# Substitutions in a nanobody modelled against a MaoC-like domain

The site on this MaoC-like domain-containing protein from Bacillaceae poses two chemical problems at once. An exposed strand offers backbone groups that need hydrogen-bond partners, while methionines on a neighbouring helix present a nonpolar surface.

Target sequence: MDKNLEGFFPKTFVILITNKMVENYANVSHDWNPIHLSIEAAKQAGYPQKVVHGMLSMAISSRLVSPLLGQSWMIQFHQIKLIAPLYVDDLLIITGSLVDHYELKIHGENQHRQVVIKGRLSLRQRV

Starting nanobody (VHH): QVQLQESGGGLVQAGGSLRLSCAASGTSSSIIGSGWYRQAPGKEREFVATIYRNGGTNYADSVKGRFTISRDNAKNTVYLQMNSLKPEDTAVYYCAVLRISRGPGITFSLYWGQGTQVTVSS

Here is the predicted structure of the unmutated complex.
């Protein structure tokens, strides 16, 4: 059975990026770059706080489509451009909007309305 | 653009082996990692294995020692050798390729294949 995506989007969700989430991601990904885990290292690199991994932001953005995935839908293509740093304890506000039949535009801001990510995500129907 | 084609799935008895292939078409110079994921009915997609551009590998605990990921750079193809298969390995297996581009800002592009069914009977 085909499913119409128009009723599912636009979709917005908000997530607090906790230190625990970043530590868990570092463990799973083996990306232990100190700018993610040490305030001192982040400040030495010119950041005011520990930086959230770009790939963690990308992984979080897939939540826009998670309820759709499985028997009917799968991700074909997922692209995220990092526009500005996202920090531990920031809110990440993600909006997905349809721009074509099965393609989303992704827009992510922090709690100060600064754009931190932009992207695209294409879905493919199974059989 | 990158297009991915998986092959090598099928039905196999427990204890058996399969070798999955994932052929990537398009440019390969910016590919920093390739990997395999799987999804069983009613479960979330889970990580299986990754091979990085520098040759490093990473495996899910559930497959360590039984599965081996490898790459043929000349053919732009990634392989998953699956040995000692168990019924719990039954899933659709998906190839994924991650590209990175550096310009004003960093862009990650993740491409997914169509999937190939692996069924392990007891």

Numbering is sequential along each chain and follows no antibody scheme. However plausible, all structures and binding effects here are computed, not measured.

In the starting model, the nanobody's CDR3 and adjoining framework run along the target strand. Binder Ile106, Phe108, Leu110 and Trp112 pair backbone to backbone with target Leu82, Ile80, His78 and Gln76, respectively. All substitutions are in the binder, and each mutant is made from and compared with the best design so far, initially the starting nanobody.

## Gly105→Asp and Phe108→Trp

In CDR3, Gly105 grazes target Leu82, while Phe108 lies against target Gly54, Met55, Met58 and Leu82. The mutant scores far below the starting design and has no reliable pose. The larger indole may not fit this nonpolar patch, or aspartate may disturb a turn that needs glycine.

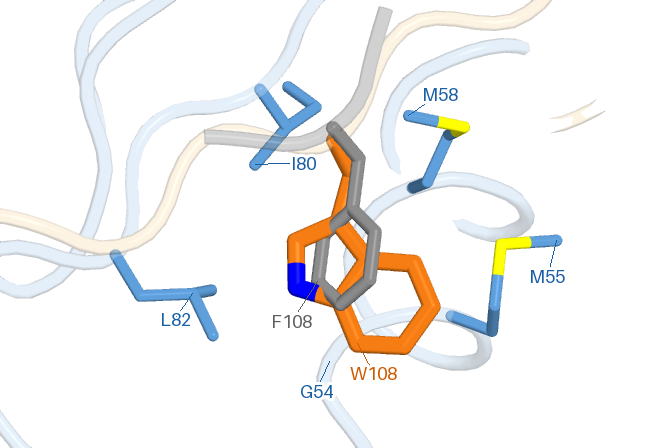
Phe108→Trp beside target Gly54, Met55, Met58, Ile80 and Leu82, with the old side chain gray, the new one orange and target residues blue. The close-ups each come from a single predicted structure, whose polar contacts are dashed; the text follows the consensus of the predictions, so the two can differ.

## Asn58→Ser and Phe108→Ser

Binder Asn58, in CDR2, only brushes target Val28 and His30, whereas Phe108 covers the methionine patch. These substitutions are expected to hurt greatly, and no dependable complex emerges. Loss of the phenyl ring is the likelier cause, since serine offers little nonpolar surface.

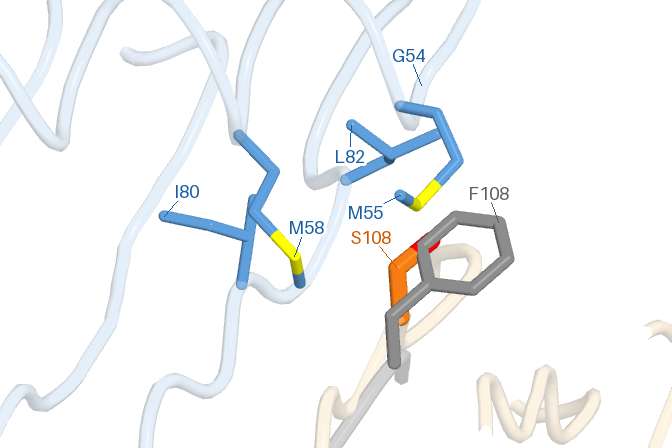
Phe108→Ser with target Gly54, Met55, Met58, Ile80 and Leu82.

## Gly33→Ser and Asn58→Glu

Gly33, in CDR1, has no persistent target contact, and Asn58 lies at the rim near target Val28 and His30. The mutant scores above the starting design and becomes the best design so far. Ser33 makes no steady contact and Glu58 only grazes target His30, so the contacts do not explain the gain. Both substitutions are carried forward.

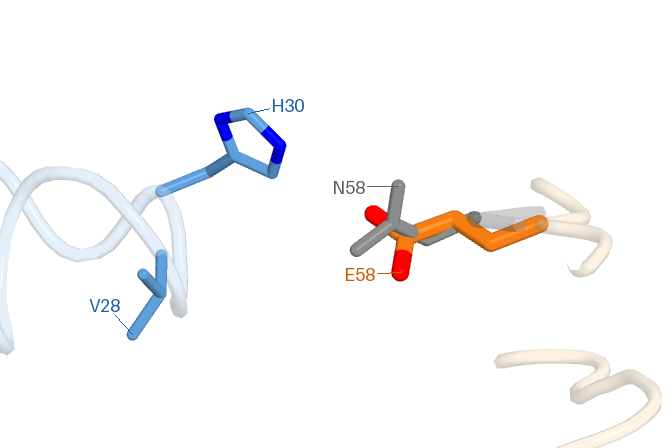
Asn58→Glu near target Val28 and His30.

## Leu98→Ile and Thr107→Asn

In CDR3, Leu98 rests on target Met55, and Thr107 on target Gln79 and Lys81. This mutant is expected to be a much weaker binder, and its placement is uncertain. Asparagine favors strand geometry less than threonine does, which may loosen the backbone pairing, although the reshaped side chain at 98 could also contribute.

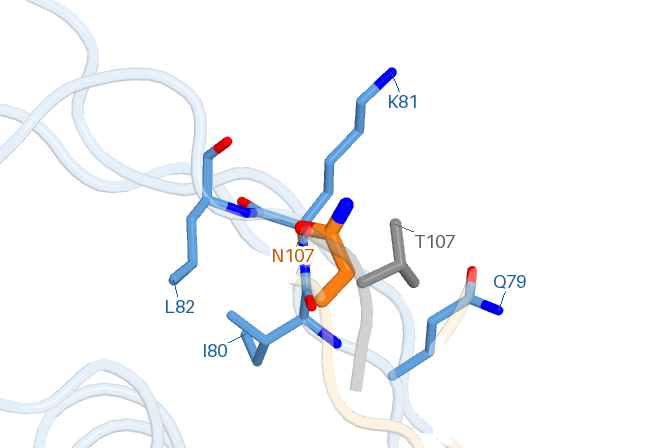
Thr107→Asn, laid onto the earlier design's pose, with target Gln79, Ile80, Lys81 and Leu82.

## Phe108→Pro and Ser109→Gly

Phe108 combines nonpolar packing with backbone bonding to target Ile80; Ser109 touches target Phe77 and hydrogen-bonds to Gln79. The pair scores far below the best design so far, without a credible pose. Proline lacks an amide hydrogen and glycine adds flexibility, so both plausibly undermine the strand.

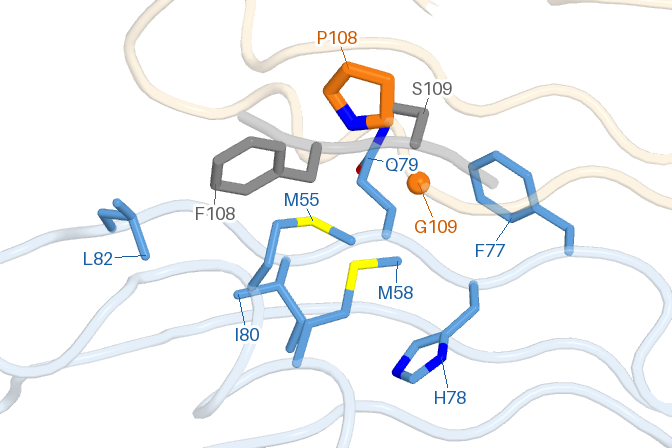
Phe108→Pro and Ser109→Gly, laid onto the earlier design's pose, with target Met55, Met58, Phe77, Gln79 and Ile80.

## Phe108→Asn and Tyr111→Phe

Phe108 sits on the methionine patch, and Tyr111, also in CDR3, on target Phe77. Much weaker binding is expected, and the model finds no reliable arrangement. Tyr111→Phe removes only a hydroxyl, so suspicion falls mainly on the polar amide introduced at 108.

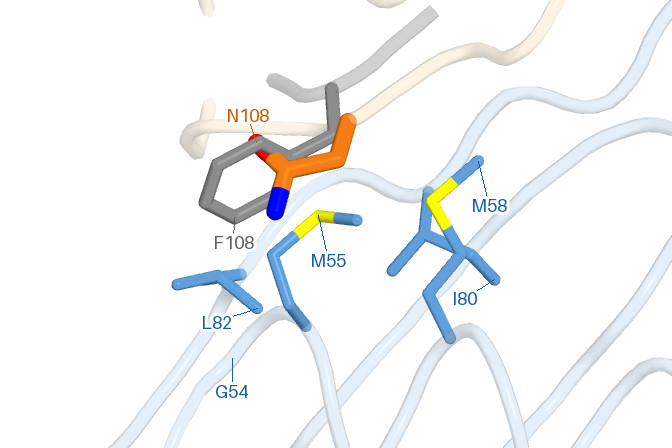
Phe108→Asn, laid onto the earlier design's pose, with target Gly54, Met55, Met58, Ile80 and Leu82.

## Glu58→Pro and Pro104→Ala

Binder Glu58 skims target His30, while CDR3 Pro104 makes a backbone hydrogen bond to target Lys81. The change is expected to hurt greatly. Pro58 has no steady contact, and Ala104 loses the bond and only brushes Lys81. Alanine may relax the CDR3 loop, or the new proline may distort CDR2.

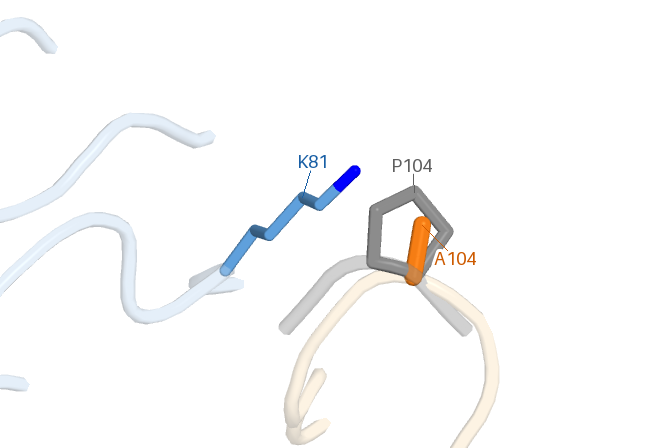
Pro104→Ala beside target Lys81.

## Leu98→Val and Tyr111→Met

Leu98 contacts target Met55, and Tyr111 contacts target Phe77. The mutant scores below the best design so far. Val98 still reaches Met55, and Met111 touches target Gln76 as well as Phe77. However, Phe108 loses target Met58, and Ser109 trades its hydrogen bond to target Gln79 for simple packing. Trp112 gains a backbone bond to Gln76, but the shifted strand apparently fits less well overall.

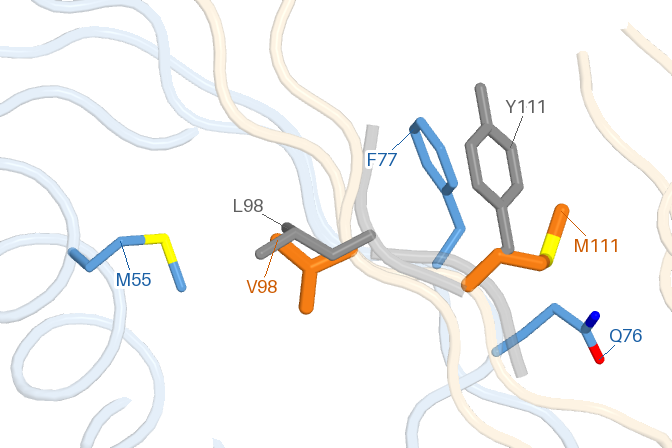
Tyr111→Met and Leu98→Val with target Met55, Gln76 and Phe77.

## Ile106→Asn and Ser109→Thr

CDR3 Ile106 both pairs with and leans on target Leu82, and Ser109 contacts target Phe77 and Gln79. A much weaker binder is expected, with no well-defined pose. Asparagine is probably a poor partner for leucine, though threonine's extra methyl group might also crowd the strand.

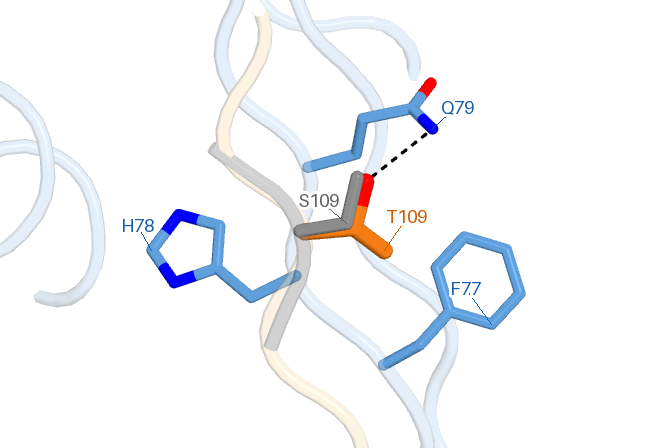
Ser109→Thr with target Phe77, His78 and Gln79.

## Leu98→Tyr and Tyr111→Pro

These positions supply contacts with target Met55 and Phe77, respectively. The mutant scores far below the best design so far and cannot be placed with confidence. Proline probably interrupts the pairing between Leu110 and Trp112, and tyrosine may be too bulky beside Met55.

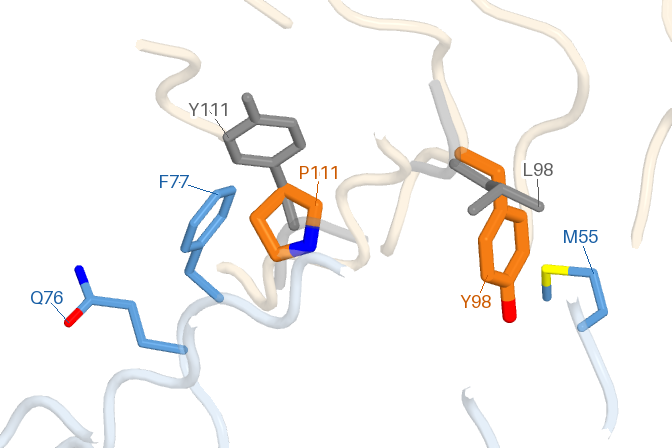
Leu98→Tyr and Tyr111→Pro, laid onto the earlier design's pose, with target Met55, Gln76 and Phe77.

## Ile32→Tyr and Arg99→Leu

Neither Ile32 in CDR1 nor Arg99 in CDR3 contacts the target consistently. The pair is expected to help, and both substitutions are kept in the new best design so far. The new residues also lack steady contacts, but Leu110 recovers the packing on target Met58 seen in the starting model. The effect may be indirect, through better positioning of CDR3, and cannot be assigned to either substitution alone.

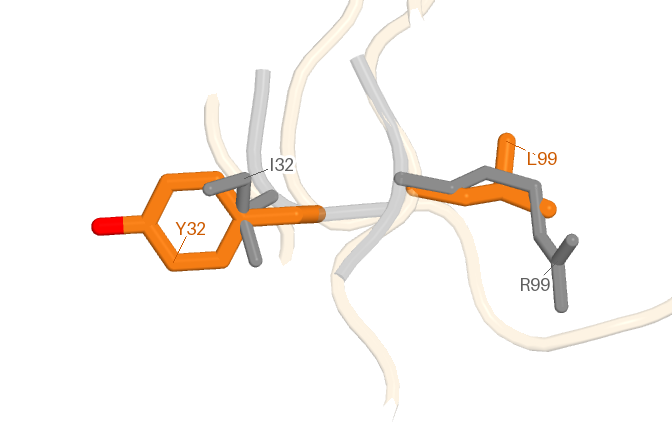
Ile32→Tyr and Arg99→Leu, with no target residue close enough to be drawn.

## Thr57→Leu and Ile100→Val

Thr57 in CDR2 and Ile100 in CDR3 have no lasting contact with the target. This mutant scores about level with the best design so far and is not adopted. Neither replacement engages the target, consistent with the neutral result.

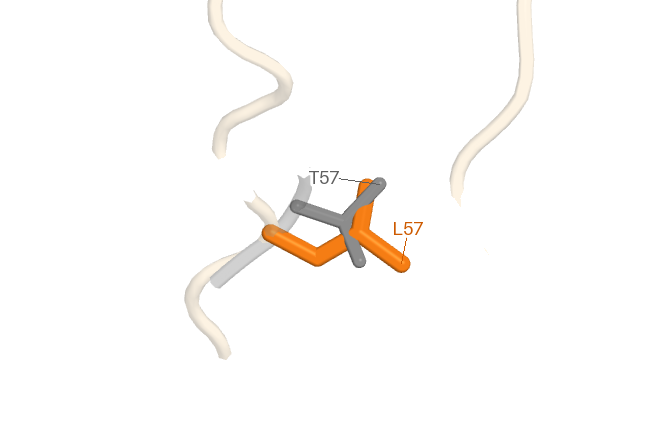
Thr57→Leu, with no target residue near enough to be drawn.

## Ile31→Leu and Gly56→Leu

Ile31 in CDR1 and Gly56 in CDR2 likewise lack steady target contacts. The mutant is expected to be a weaker binder. Neither leucine engages the target, yet framework Tyr94 loses its hydrogen bond to target Arg126, and Leu110 loses target Met58. Replacing glycine may strain the CDR2 turn, but how that would reach the interface is unclear.

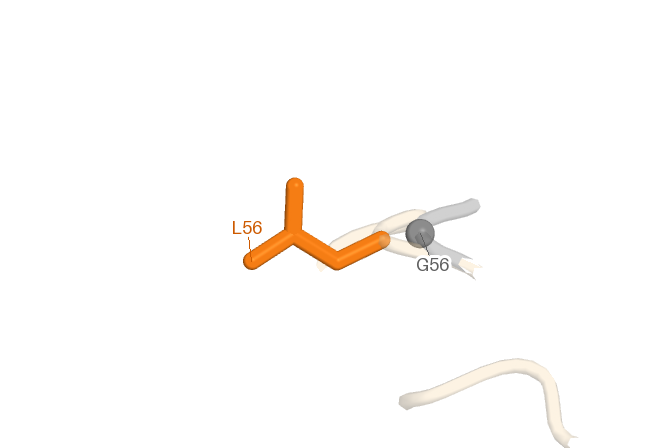
Gly56→Leu, with no target residue in drawing range.

## Gly105→Leu and Tyr111→Gln

Gly105 lightly touches target Leu82, and Tyr111 lies on target Phe77. Together the substitutions are expected to hurt greatly, leaving no trustworthy pose. Glutamine removes an aromatic contact, but both replacements of Gly105 accompany loss of the pose, suggesting little tolerance for a side chain there.

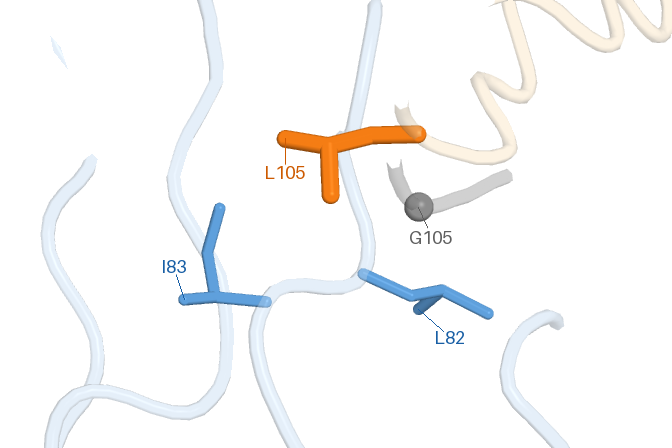
Gly105→Leu beside target Leu82 and Ile83.

## Pro104→Glu and Tyr111→Asn

Pro104 bonds through its backbone to target Lys81, while Tyr111 meets target Phe77. The mutant scores below the best design so far. Glu104 keeps the bond, which therefore does not require proline, and Asn111 still touches Phe77. Binder Gln1 now contacts Phe77 and Gln39 bonds to target Arg126, but Leu110 loses target Met58 and Trp112 loses a backbone bond to target Arg124. Asparagine's smaller, polar surface may seat the strand less well.

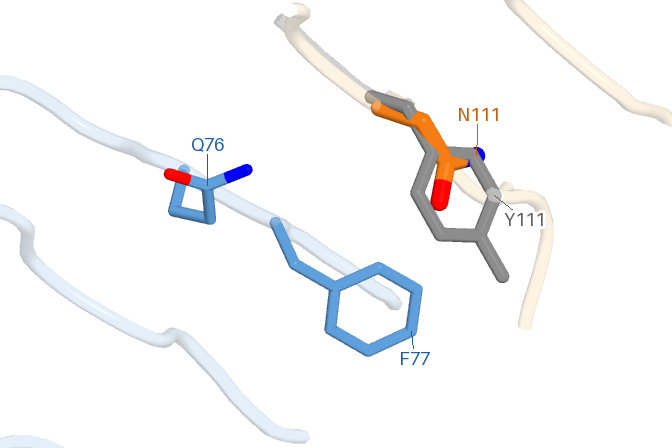
Pro104→Glu's partner substitution, Tyr111→Asn, with target Gln76 and Phe77.

## The final design and what the target favors

The best design overall carries Ile32→Tyr, Gly33→Ser, Asn58→Glu and Arg99→Leu. It scores far above the starting nanobody and has a confidently predicted interface.

Final sequence: QVQLQESGGGLVQAGGSLRLSCAASGTSSSIYSSGWYRQAPGKEREFVATIYRNGGTEYADSVKGRFTISRDNAKNTVYLQMNSLKPEDTAVYYCAVLLISRGPGITFSLYWGQGTQVTVSS

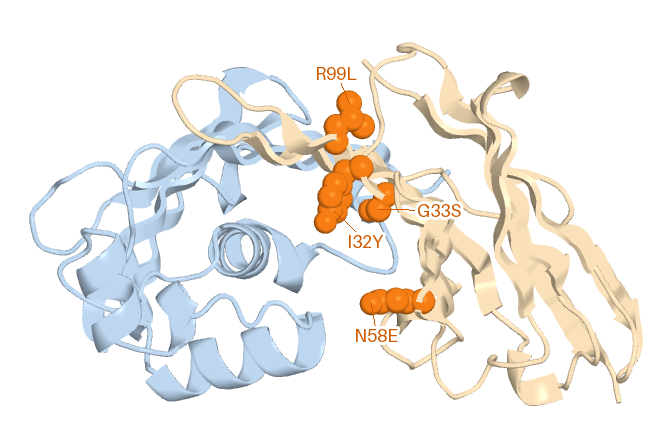
The final complex, with the target pale blue, the binder pale orange and side chains that differ from the start as orange spheres.

The predictions favor an intact binder strand from Ile106 to Trp112, paired with target residues 76–82. Its nonpolar side chains carry the interface: Ile106 on target Leu82, Phe108 on the methionine patch and Leu110 on target Met58, supported by Leu98 on target Met55. Alternating with them, the favored residues are Thr107 and the small hydrogen-bonding Ser109 at target Gln79, and aromatic Tyr111 at target Phe77.

The framework extends the contact, with Tyr94 at target Met74 and Arg126, Trp112 at target Ile75, and residues 112–114 at target Arg124. Binder Arg45 lies near target Arg126, a possible repulsion that remains untested.

The predictions disfavor polar residues at 106 and 108, a larger ring at 108, proline within the paired strand, and replacement of Leu98, Pro104, Gly105 or Tyr111. Because substitutions come in pairs, these individual preferences are inferences; the case for Phe108 is strongest, as every mutant lacking it loses the pose. The predicted gains come from leaving this core intact and changing loop positions that have little or no direct contact with the target.